A cysteine sits in the middle of this binding site, on a short helix of the target, an ASCH domain-containing protein. Around it lie nonpolar side chains, exposed backbone and a rim of acidic residues.

Target sequence: MTAKMRDEFAFLIRDGKKHYEIRAESLDGAQAIRYVSAIDGRELGMYRIGKASRRGRDDDDALICLAAISPDDFHDLFPRPEEGGPSILWVAEILEPITVEQLMEEKR

Starting minibinder, 76 residues: SREQERQPSALIAFLQENNTEIARRLREARARGELDDDFKESLARAVFAKNLAENGGDPGDERLLNMVRKSVGMAA

The binder meets that cysteine, C65, with its first helix and covers the neighboring surface with its third. Every structure and binding outcome here is a computed prediction, with no laboratory measurement behind it. Each round makes swaps in the parent sequence, the best design so far.

## Round 1: Q16→R + A75→M

Binder Q16 hydrogen-bonds to the backbone of target I64 and I69, while binder A75 rests against target Y20 and L66. Introduce these swaps and what you get is a decline in predicted binding. The variant cannot be placed reliably on the target, and neither swap can be singled out as the cause.

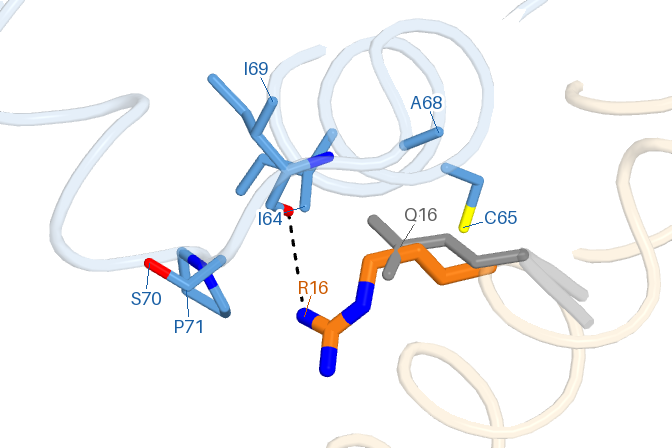
Q16→R near target I64, C65, A68 and I69, with the old side chain gray, the new one orange and target residues blue. The close-ups each come from a single predicted structure, whose polar contacts are dashed; the text goes by what most predictions agree on, which may be fewer bonds.

## Round 2: N19→Q + T20→A

In the first helix, N19 hydrogen-bonds to the backbone of target C65, and T20 to target H19 and the G16 backbone. For the binder carrying both swaps, predicted association is on par with the parent sequence, which stays. Q19 bonds to the backbone of target H19, C65 and L66 and touches Y20, while A20 merely leans on H19. Gains at one position may offset losses at the other.

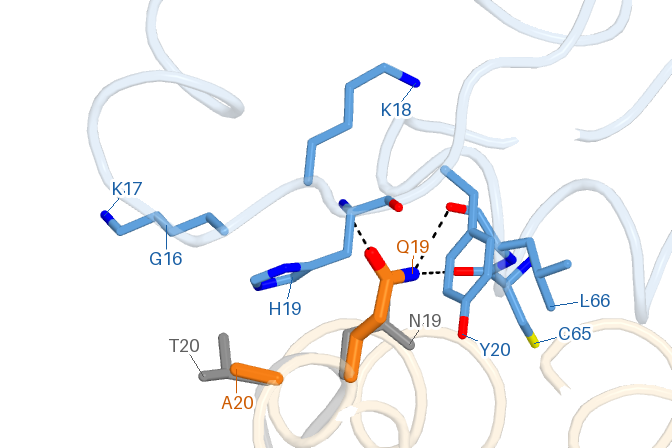
N19→Q + T20→A near target G16, H19, Y20, C65 and L66.

## Round 3: M67→L

M67, in the binder's third helix, lies against target D61. Given leucine here, the binder is predicted to bind better, and the swap is kept. L67 touches target A62 as well as D61. The branched, less flexible side chain probably fits this end of the target helix more snugly.

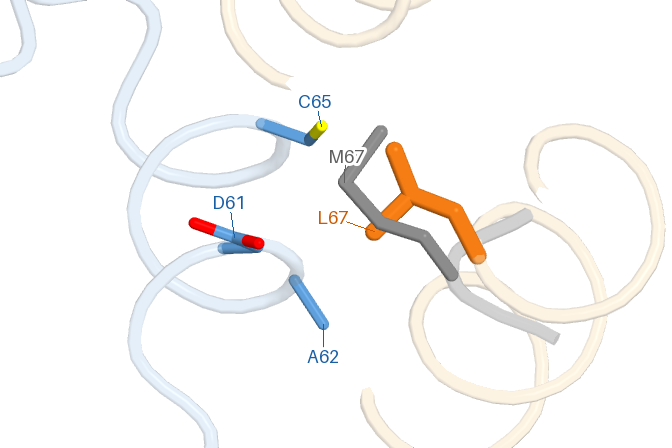
M67→L beside target D61, A62 and C65.

## Round 4: P8→R

P8, early in the first helix, only grazes target D61. Compared with the parent sequence, the binder carrying P8→R shows a gain in predicted affinity, so the swap carries forward. R8 lies against D61 and forms a salt bridge with it. Charge pairing is the likely benefit, though replacing proline may also steady the helix.

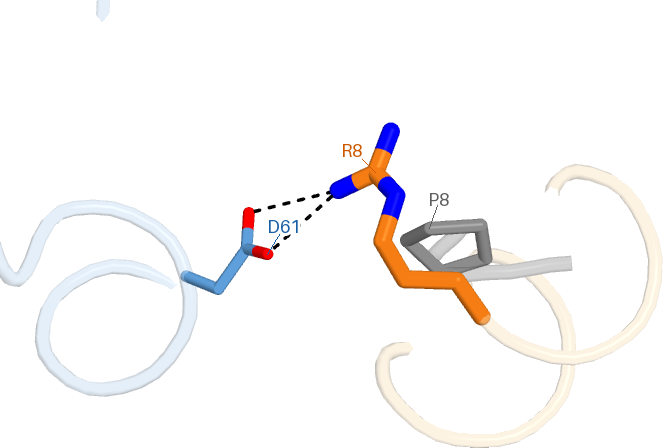
P8→R beside target D61.

## Round 5: Q16→A

Besides bonding to the target backbone, binder Q16 nestles against target C65 and A68. Against the target, Q16→A makes for a much worse predicted binder. No dependable bound arrangement emerges, plausibly because alanine supplies neither glutamine's reach nor its hydrogen-bonding amide.

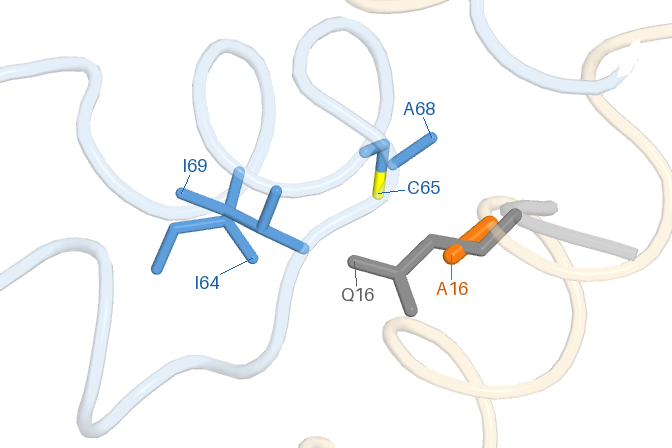
Q16→A near target I64, C65, A68 and I69.

## Round 6: A23→D + A75→F

Binder A23 touches target H19, and binder A75 meets target Y20 through packing and its own backbone hydrogen bond. Introduce this pair and predicted binding falls steeply. The binder's placement becomes uncertain. Aspartate may be repelled by target E93 and phenylalanine may be too bulky, but this round cannot separate the effects.

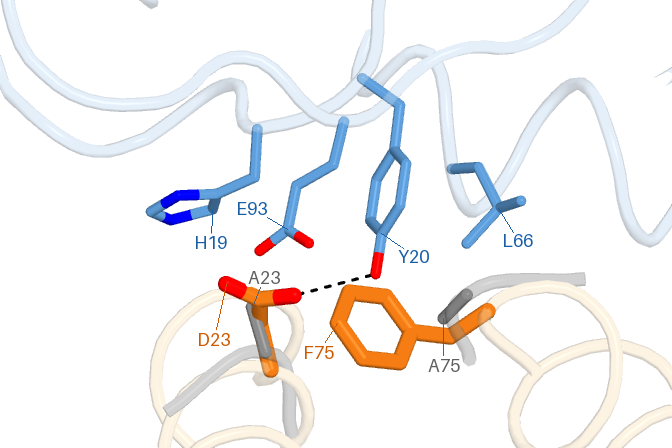
A23→D + A75→F near target H19, Y20, L66 and E93.

## Round 7: A75→M

A75 sits at the end of the third helix, against target Y20. For the binder carrying A75→M, modelled association is disfavored relative to the parent sequence. M75 preserves the Y20 interactions and also reaches target L66, so the contacts do not explain the loss.

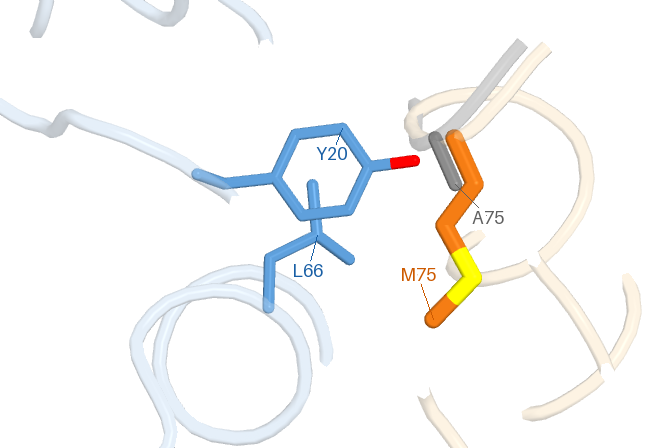
A75→M beside target Y20 and L66.

## Round 8: A75→N

This swap puts a polar amide where the methyl group of binder A75 meets target Y20. If the binder is given A75→N, it is expected to bind far worse. N75 makes no lasting contact. Binder N19 also loses its bond to target C65, and binder M74 leaves target D59 and A62, suggesting a disturbance that spreads across the interface.

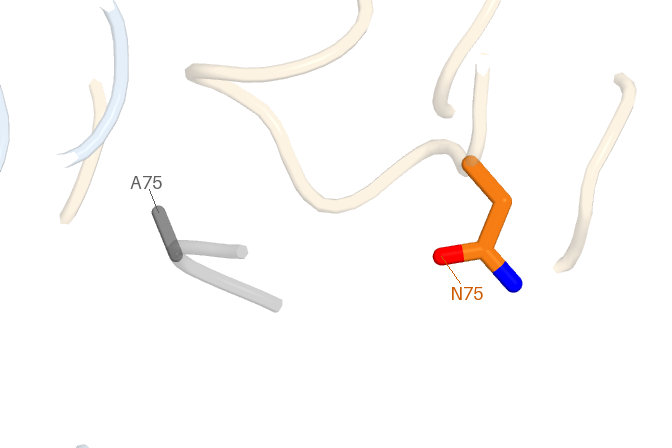
A75→N, with the old binder laid onto the new pose and no target residue close enough to draw.

## Round 9: Q16→L

Leucine is roughly the size of binder Q16, which bonds to the backbone of target I64 and I69. Compared with the parent sequence, this variant shows a large loss of predicted affinity. Its position on the target is unresolved. Read alongside alanine, this suggests that the site needs the amide's hydrogen bonds, and filling the space is not enough.

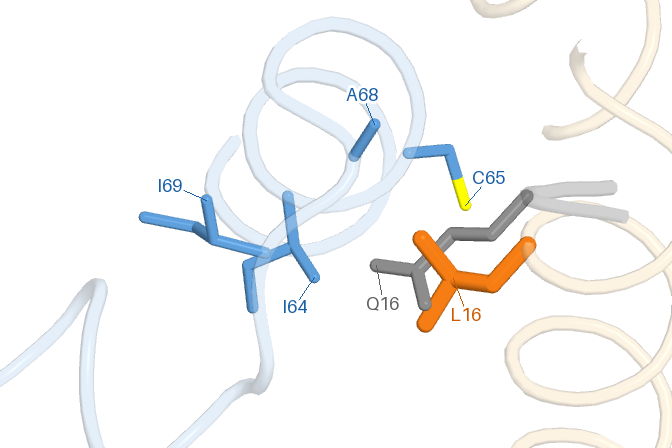
Q16→L near target I64, C65, A68 and I69.

## Round 10: R27→W

R27, late in the first helix, forms a salt bridge with target E93. Tryptophan here makes for a far worse binder in the prediction. There is no trustworthy complex to inspect, but a large, rigid ring probably suits this charged edge poorly.

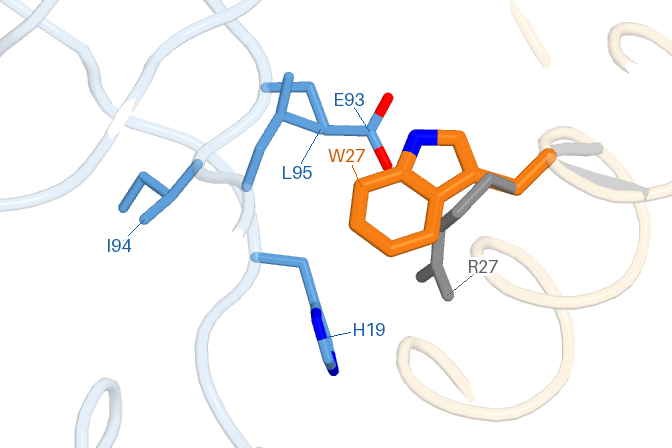
R27→W, with the variant laid onto the earlier design's pose, near target H19, E93, I94 and L95.

## Round 11: I12→R

I12, in the first helix, covers target D61 and C65. Introduce arginine and you get a sharp decline in computed binding. R12 retains those contacts and adds a salt bridge to D61, while binder A23 loses target H19. Burying a charge beside C65 may cost more than the bridge returns. The same charge pairing can therefore fare very differently from positions 8 and 12.

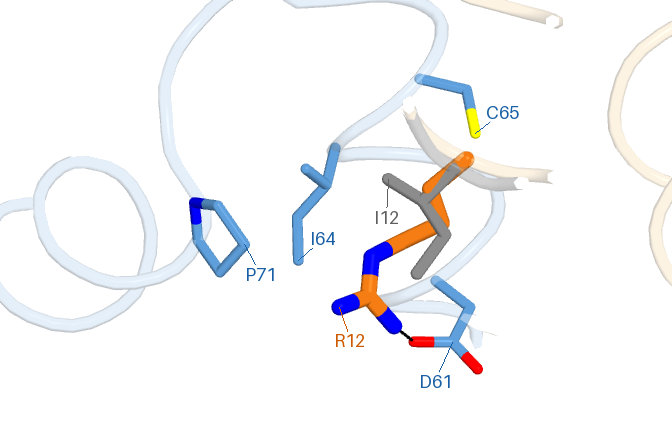
I12→R near target D61, I64, C65 and P71.

## Round 12: A75→F

Phenylalanine now replaces binder A75, next to target Y20, with no accompanying swap. For this binder, predicted association is strongly disfavored relative to the parent sequence. It finds no convincing seat on the target, perhaps because the ring has no room. This swap could account for round 6 by itself, leaving the effect of A23→D unknown.

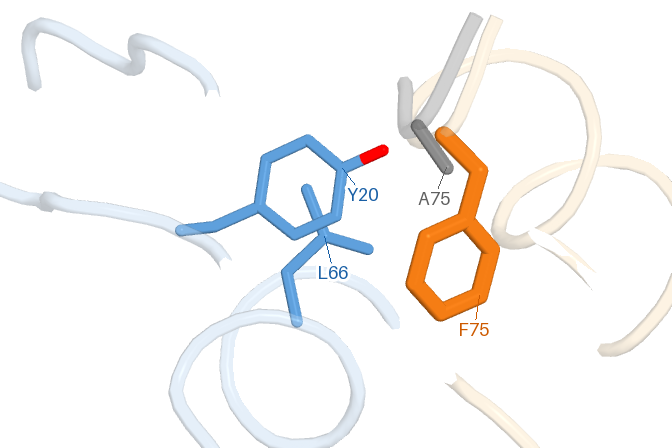
A75→F beside target Y20 and L66.

## Round 13: M74→I + A75→Y

Binder M74 lies among target R55, D59, A62, L63 and L66, and its neighbor A75 touches target Y20. Given both swaps, the binder is predicted to bind much worse. The bound geometry is unclear. Tyrosine probably crowds the site as phenylalanine seems to, so M74→I cannot be judged separately.

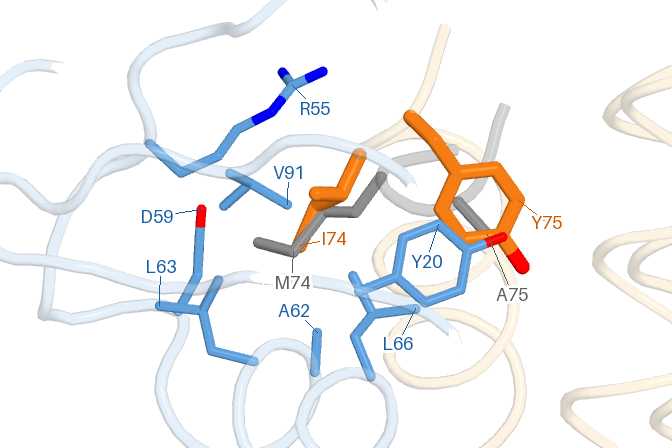
M74→I + A75→Y near target Y20, R55, D59, A62, L63 and L66.

## Round 14: S9→L + T20→G

In the first helix, S9 has no stable target contact, while T20 hydrogen-bonds to target G16 and H19. Compared with the parent sequence, this binder gains predicted affinity, and both swaps are kept.

L9 just brushes target P71, and G20 scarcely meets target H19. Also lost are binder A23's contact with H19, binder R30's salt bridge to target E93 and binder A75's hydrogen bond to target Y20. These contacts do not explain the gain, and neither swap can take sole credit.

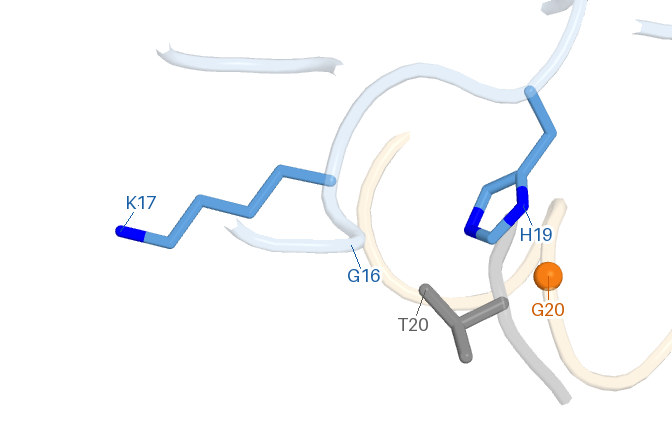
T20→G near target G16, K17 and H19.

## Round 15: R27→N

Binder R27 lies along target E93 and pairs with its charge. Against the target, R27→N leaves predicted binding about unchanged, and the parent sequence retains arginine. N27 hydrogen-bonds to E93. A neutral polar partner apparently suffices, so tryptophan's penalty probably involves more than lost charge.

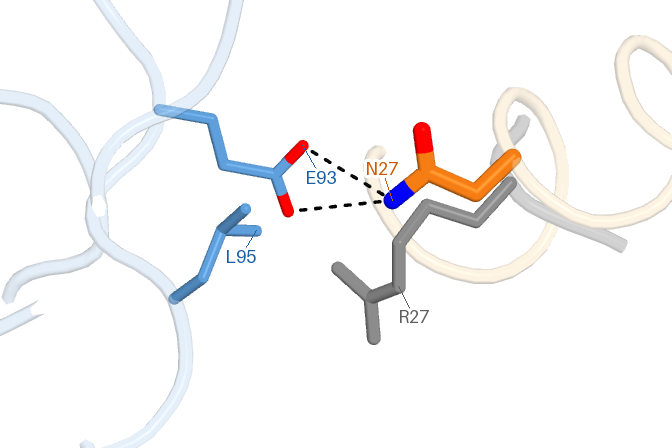
R27→N beside target E93 and L95.

## Round 16: N19→I

Binder N19 still hydrogen-bonds to the backbone of target C65. Introduce N19→I and what you get is a large improvement in predicted binding, so the swap is kept. I19 trades that bond for packing against target Y20 and L66, and binder A75 regains its hydrogen bond to Y20. Glutamine reaches the same residues in round 2, alongside T20→A, with no net gain, which suggests that this patch prefers a wholly nonpolar cover.

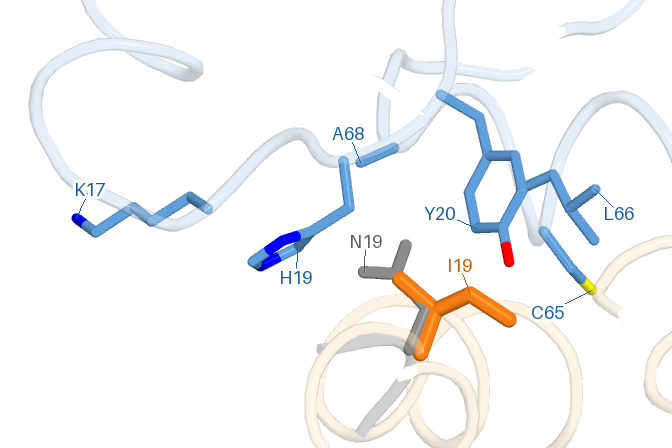
N19→I near target H19, Y20, C65 and L66.

## What the target wants

The best design carries P8→R + S9→L + N19→I + T20→G + M67→L and is predicted to bind far better than the start, with a confidently modelled interface.

Final sequence: SREQERQRLALIAFLQENIGEIARRLREARARGELDDDFKESLARAVFAKNLAENGGDPGDERLLNLVRKSVGMAA

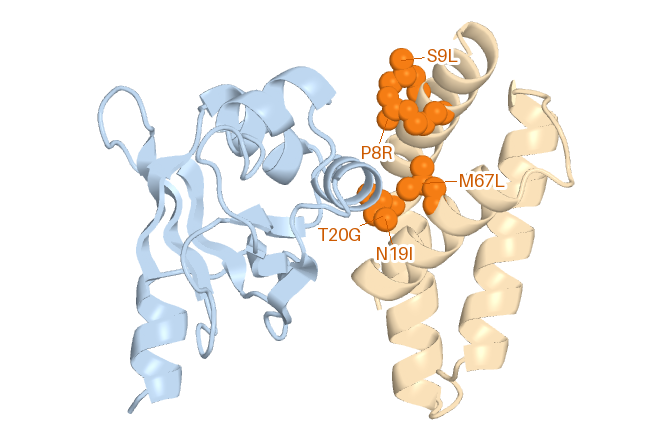
The whole final complex, with the target pale blue, the binder pale orange and side chains that differ from the start as orange spheres.

The predictions favor a nonpolar center: binder I12 and L15 over target C65, binder I19 against target Y20 and L66, and binder L67 and M74 along the target helix around A62. Within that center they favor glutamine at position 16, bonding to the target backbone, and a small alanine at 75.

At the rim, they favor polar or positive partners for the target's acids: binder R8 for D61, K70 for D59, and arginine or asparagine at 27 for E93. Binder L9 and G20 are supported only as a pair. They disfavor removing the amide at 16, placing arginine at 12 or tryptophan at 27, and every larger side chain tried at 75.